A leucine on a target helix, with a valine and other leucines nearby, gave this site a hydrophobic patch amid polar and charged side chains. The target was a VapC family toxin of a type II toxin-antitoxin system from an unclassified Rhizobium.

Target sequence: MIVDSCILIDVSRGNQAALNFLLHQNERPAISMLTVVEVMRGVRKTSEETLFRALFEKMACVPVDLDISLRAGEYLRRYGPSHGVDLVDAVIASTAISMQKPLATLNLKHFPMFPDLARPY

Starting minibinder, 90 residues: MSKKRRKRQLKALLKELKKLVKRLEKLVDAGSDDDAKIDRLIGQARLHALAFKLTAEDDEDVDEADLRSYRRQKRRLKRLVKKVRKRRAQ

Here is the predicted structure of the unmutated complex.
């Protein structure tokens, strides 16, 4: 399972449905390194930083390689203007393809390349 | 690597867990009707307890005093959650 930043943010804010979703996964959850950047940009307190550092150490943090980058560029060309797909969305989508893993996100509109996507909670 | 960093993380997570449980207890004991804030505090406390447990599983030399304190906070949290549920069922 590749997990989008919106789910990690919900978990950090005490959303119990988000936490329960992550806890019921059979495999170690995975995130893009760009998700790490996006989450840490929003940190406002030392306690939040400590929490996220501990959580990221328990996750598979996937680097952005050339294959991921090339596919993400194709997604941006195809879907950027029409669906509001930004750089991070495209990299996350491409990462899910490269790892052959499903994607978990609340932002279904941002992932038109996954037409059967449903909210996880 | 970094046994010292892991020890610092455990202590920081425990400190925040204690703070969250204390805030939750104050609201519960005061009979607060701010259910959204109570639920957020419960979720945040549960997350910090989970992060402590996961971090502690990677460290063979976890301070026994810290483990005892963590278990104590988990019991307090469980008791407070039960109290909230009972109050809401009335």
């Amino acid at each position: 399972m590749i997990v989008d930043s919106c789910i990690l943010i919900d978990v950090s804010r005490g959303n119990q449905a988000a936490l329960n979703f992550l806890l019921h996964q059979n495999e170690r959850p995975a995130i893009s390194m760009l998700t790490v950047v996006e989450v840490m940009r929003g940190v406002r307190k030392t306690s939040e930083e400590t929490l996220f550092r501990a959580l990221f150490e328990k996750m598979a943090c996937v680097p952005v390689d050339l294959d991921i980058s090339l596919r993400a560029g194709e997604y941006l060309r195809r879907y950027g203007p029409s669906h509001g797909v930004d750089l991070v969305d495209a990299v996350i989508a491409s990462t899910a393809i490269s790892m052959q893993k499903p994607l978990a996100t609340l932002n279904l509109k941002h992932f038109p390349m996954f037409p059967d996507l449903a909210r996880p909670y | 690597m970094s046994k010292k960093r892991r020890k610092r993380q455990l202590k920081a997570l425990l400190k925040e867990l204690k703070k969250l449980v204390k805030r939750l207890e104050k609201l519960v004991d005061a009979g607060s009707d701010d259910d959204a804030k109570i639920d957020r505090l419960i979720g945040q406390a549960r997350l910090h307890a989970l992060a402590f447990k996961l971090t502690a599983e990677d460290d063979e030399d976890v301070d026994e005093a810290d483990l005892r304190s963590y278990r104590r906070q988990k019991r307090r949290l469980k008791r407070l959650v039960k109290k909230v549920r009972k109050r809401r069922a009335q």

The binder's second helix laid Leu47 and His48 against that leucine, target Leu51, while its first helix ran past target Ser47, Thr50 and Glu57. All structures and binding effects described here were predicted by computation, not measured in a laboratory.

The first candidate combined Leu47Met and Thr55Leu in the binder's second helix, and predicted affinity was lower. Met47 kept the leucine's contacts with target Val11, Leu51 and Leu55 and added Leu19, while binder Leu55 rested against target Ala54, which threonine had only grazed. More hydrophobic contact did not help, and the starting design remained the parent sequence.

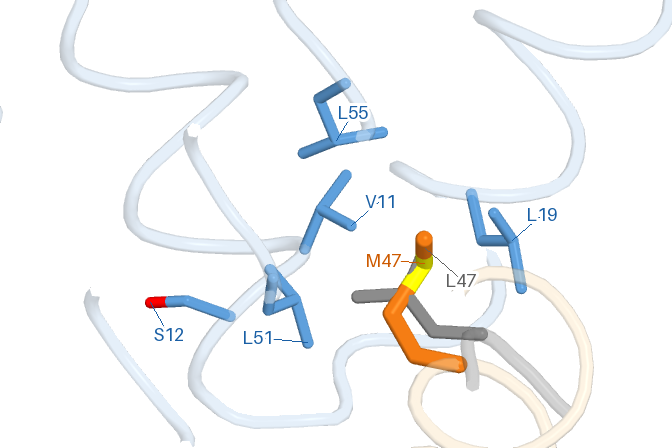
Leu47Met is shown with the old side chain in gray, the new one in orange, and target Val11, Ser12, Leu19, Leu51 and Leu55 in blue. In every panel, a dashed line is a polar contact in that particular model; a bond that most other predictions lack is treated as absent in the text.

Leu47Ala together with His48Tyr was predicted to strengthen binding greatly. Ala47 only brushed the hydrophobic patch, while Tyr48 kept the contact with target Leu51, leaned on Ser47 and hydrogen-bonded to the backbone of Ser47 and Glu48. Elsewhere, binder Glu16 gained a salt bridge to target Lys45 and binder Gln44 a hydrogen bond to the backbone of target Ser12, though some other contacts lapsed. A smaller residue 47 may have let the helix seat better, but neither change was tested alone. Both entered the parent sequence.

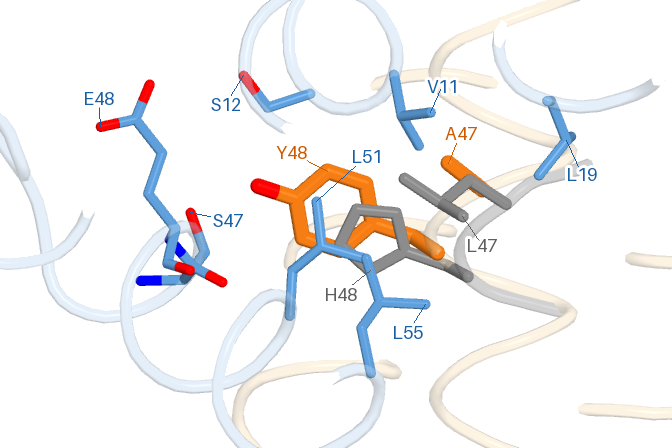
Leu47Ala and His48Tyr are shown with target Val11, Leu19, Ser47, Glu48 and Leu51.

For Arg40Asn with Ala47Met, the predicted effect was strongly negative. Binder position 40 stayed at the fringe of target Arg13 and Gly14, whereas Met47 pressed against target Val11 and Leu51. The hydrogen bonds to the target backbone at Ser12 and Glu48 disappeared, suggesting that added bulk had shifted the helix.

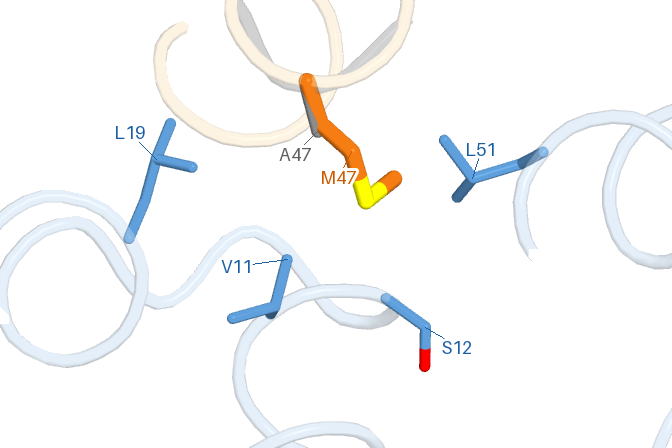
Ala47Met is shown beside target Val11, Ser12, Leu19 and Leu51.

Lys82Ala, in the binder's third helix, left predicted binding essentially unchanged. Neither side chain made lasting contact with the target, and the lysine stayed.

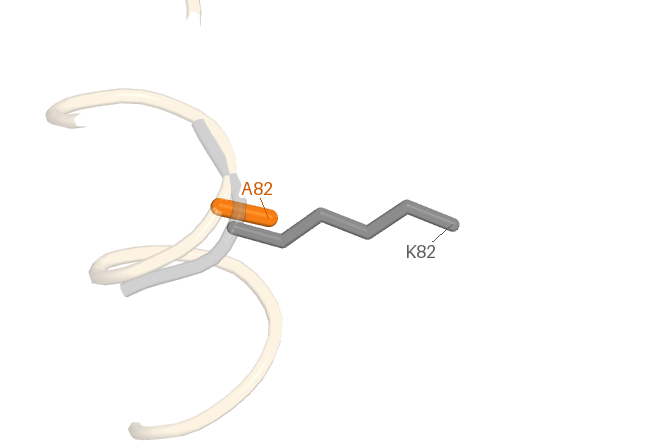
Lys82Ala is shown with no target residue near enough to draw.

Arg46Asn, in the second helix, was computed to be unfavorable. Arginine had hydrogen-bonded to target Gln16, but asparagine only skimmed Gln16 and Leu19. Although it too can donate hydrogen bonds, it was probably too short to supply this one.

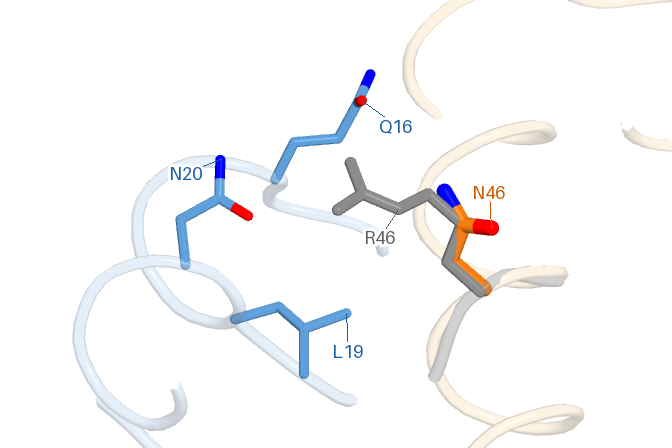
Arg46Asn is shown near target Gln16, Leu19 and Asn20.

A candidate carrying Ala47Phe and Leu54Gln had much lower predicted affinity. In the parent sequence, Ala47 had sat lightly over the hydrophobic patch and Leu54 had lain against target Lys58. The candidate could not be placed reliably on the target, so no new contacts could explain the result. Crowding by the ring and loss of the leucine's nonpolar surface were both possible causes.

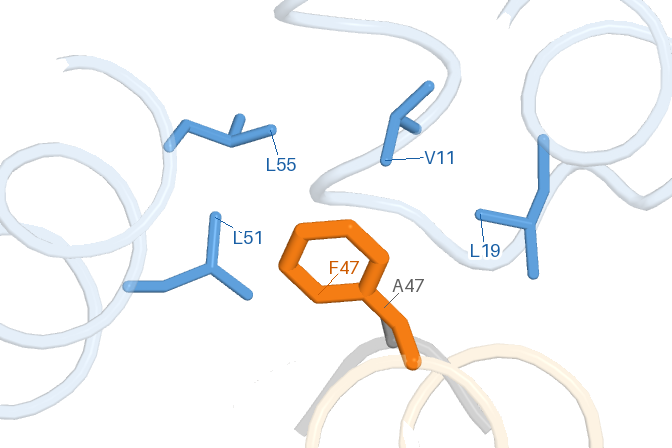
Ala47Phe is shown with target Val11, Leu19, Leu51 and Leu55.

With Gln9Met, in the first helix, predicted binding was improved. Glutamine had rested on target Thr50 in the parent sequence, whereas methionine lay against target Arg53 and Ala54. Its flexible, nonpolar chain plausibly suited the alanine's methyl group and the arginine's hydrocarbon stem. Binder Met1 also reached target Glu57, while a few contacts elsewhere fell away. This candidate became the parent sequence.

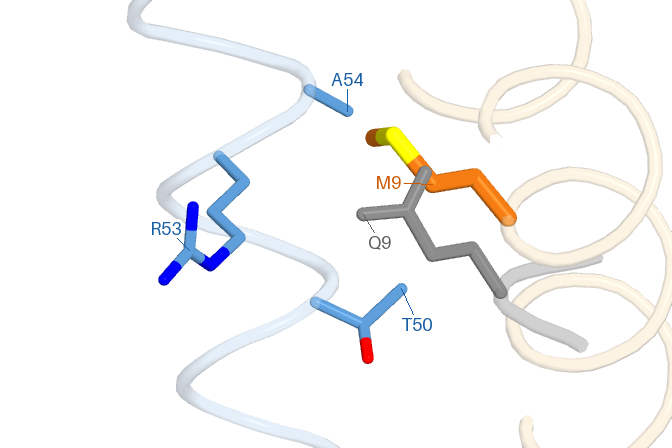
Gln9Met is shown beside target Thr50, Arg53 and Ala54.

Pairing Arg40Lys with Ala47Met was predicted to weaken binding sharply. Lys40 met target Arg13 more fully than arginine had, and Met47 engaged target Val11, Leu19, Leu51 and Leu55, while binder Tyr48 lost its bond to the backbone of target Glu48. Enlarging Ala47 had now fared badly alongside different partner changes, which pointed to bulk there as the likely cause without isolating it.

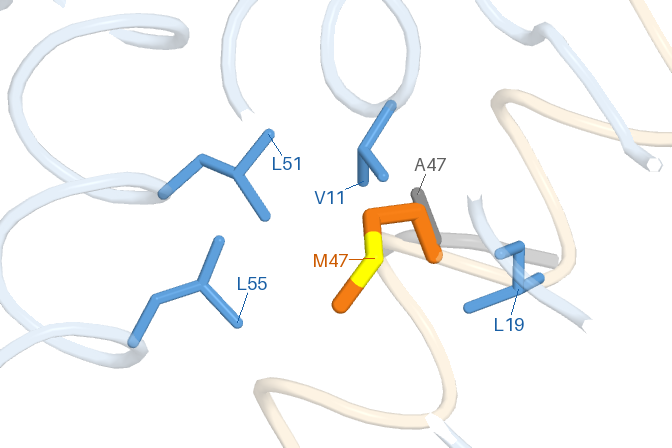
Ala47Met is shown among target Val11, Leu19, Leu51 and Leu55.

The predicted effect of Gln44Lys, in the second helix, was about neutral. Both side chains lay along target Arg13 and Gly14, so a long, flexible chain seemed to serve with or without a positive charge. The parent sequence kept glutamine.

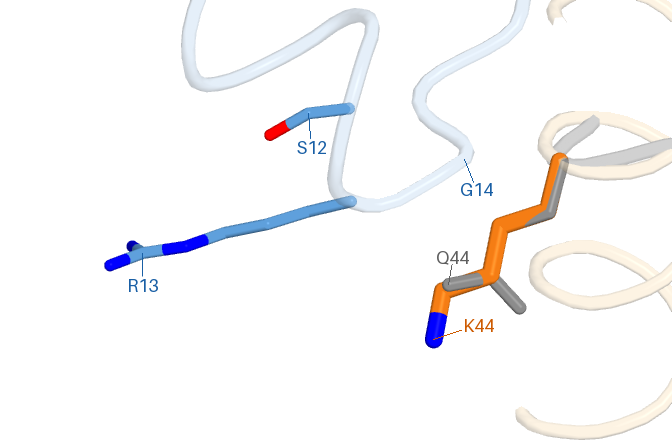
Gln44Lys is shown next to target Ser12, Arg13 and Gly14.

Ala49Gly made little difference to predicted affinity. Neither residue at this second-helix position had a stable partner on the target. Glycine tends to destabilize helices, but no clear cost appeared here, and the change was not adopted.

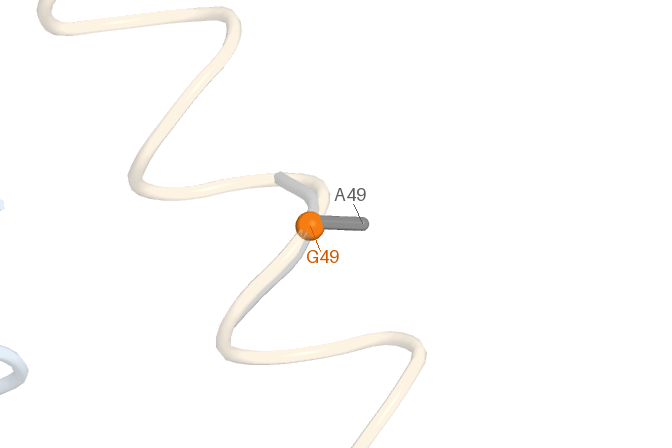
Ala49Gly is shown with no target residue within drawing range.

Met9Phe combined with Gln44His was computed to be highly unfavorable. Phe9 still touched target Arg53 but gave up Ala54. His44 stayed against target Arg13 and Gly14 and added a hydrogen bond to the Ser12 backbone, while binder Tyr48 lost its bond to target Glu48. A rigid ring may have fitted less well than a flexible chain at either position, or at both.

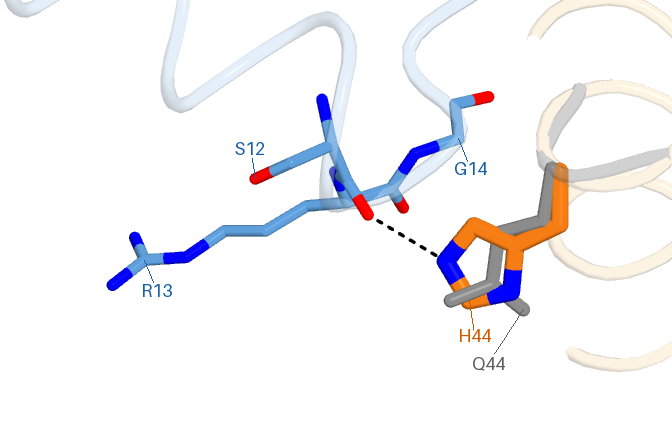
Gln44His is shown with target Ser12, Arg13 and Gly14.

After Lys83Arg, predicted binding was about the same. This third-helix position kept its charge and had no persistent target contact either way, so the parent sequence stood.

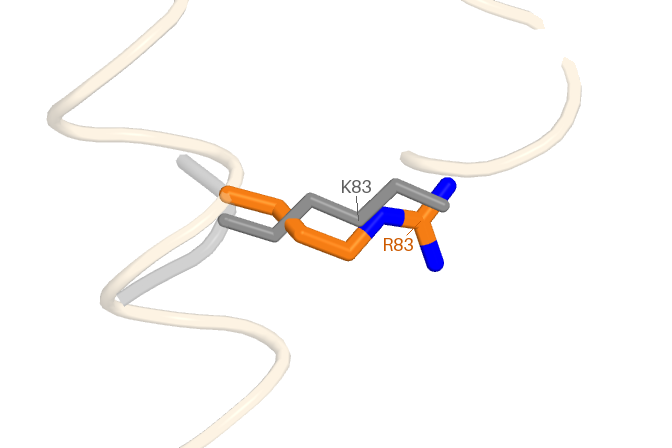
Lys83Arg is shown with no target residue close enough to appear.

Arg5Lys, in the first helix, was computed to be roughly neutral. Arginine had sat near the like charge of target Arg53, and lysine made no consistent contact. Any repulsion relieved was apparently minor, and Arg5 was retained.

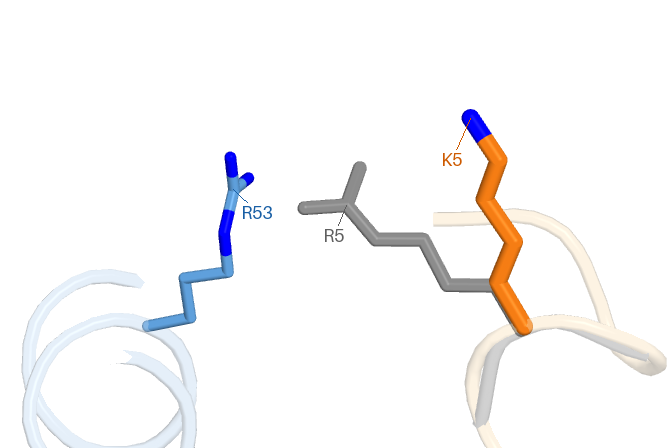
Arg5Lys is shown near target Arg53.

Predicted binding was reduced by Met1Leu together with Met9Ile. At the binder's N-terminus, Leu1 preserved the contact with target Glu57. Ile9, however, left target Arg53 and Ala54 and only grazed Thr50. The shorter, beta-branched isoleucine was the likelier cause, though the changes were not separated.

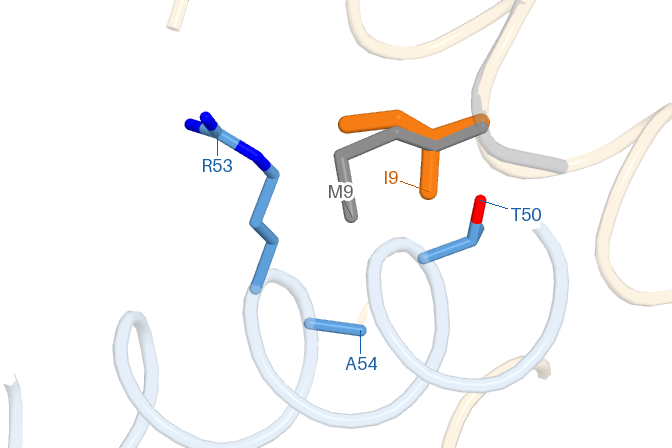
Met9Ile is shown beside target Thr50, Arg53 and Ala54.

Tyr48Asn left predicted affinity about level. Asparagine lost the tyrosine's hydrogen bonds to the target backbone at Ser47 and Glu48 and scarcely reached Leu51, while binder Ile42 regained contact with target Gln16. The contacts did not explain so small an effect. It suggested that those bonds were dispensable, and that Leu47Ala may have mattered more in the earlier gain. Tyr48 remained in the parent sequence.

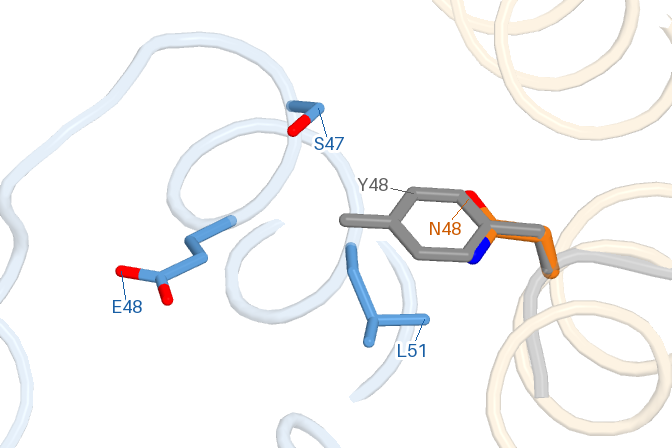
Tyr48Asn is shown with target Ser47, Glu48 and Leu51.

Met9Gln and Tyr48His restored two starting residues, and the predicted effect was negative. Gln9 touched target Ala54 and hydrogen-bonded to the Arg53 backbone. His48 kept the tyrosine's contacts except the bond to target Glu48, and binder Asp39 lost its backbone hydrogen bond to target Gln16. Given the single changes already tried at both positions, losing methionine was the more probable cause.

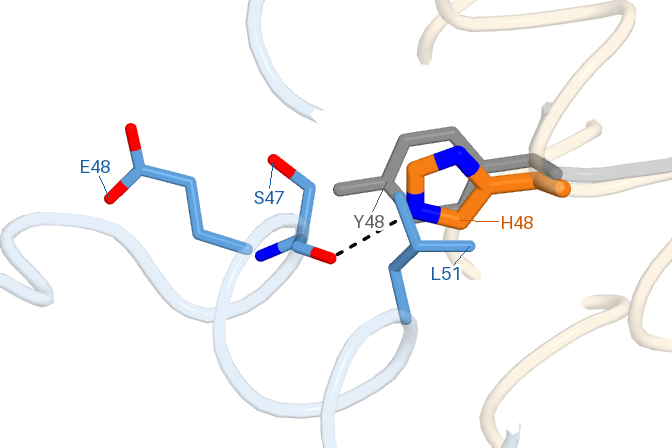
Tyr48His is shown next to target Ser47, Glu48 and Leu51.

The best design overall carried Gln9Met, Leu47Ala and His48Tyr. Its interface was modelled with confidence, and its predicted affinity was much higher than that of the starting design.

Final sequence: MSKKRRKRMLKALLKELKKLVKRLEKLVDAGSDDDAKIDRLIGQARAYALAFKLTAEDDEDVDEADLRSYRRQKRRLKRLVKKVRKRRAQ

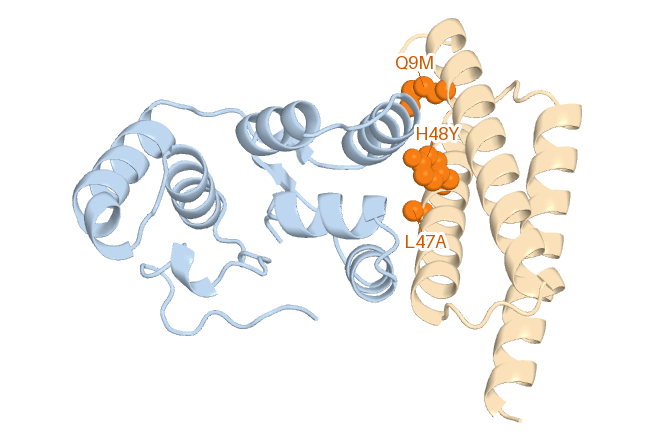
The whole final complex is shown with the target in pale blue, the binder in pale orange, and side chains that differ from the start as orange spheres.

For this target, the predictions favored an interface carried by the binder's first two helices. They preferred a small residue such as alanine at position 47, over target Val11, Leu19 and Leu51, and a flexible, nonpolar methionine at position 9, against target Arg53 and Ala54. Position 46 did better with arginine, long enough to hydrogen-bond to target Gln16. Position 48 accepted tyrosine or asparagine, and position 44 glutamine or lysine. Binder Leu50 on target Leu23, and binder Leu54 and Asp58 on target Lys58, extended the interface but were never tested individually, while changes at binder positions 5, 49, 82 and 83 mattered little. The predictions argued against shortening Arg46 and, on the evidence of paired changes, against bulk at 47, an aromatic or beta-branched residue at 9, and possibly histidine at 44 or glutamine at 54.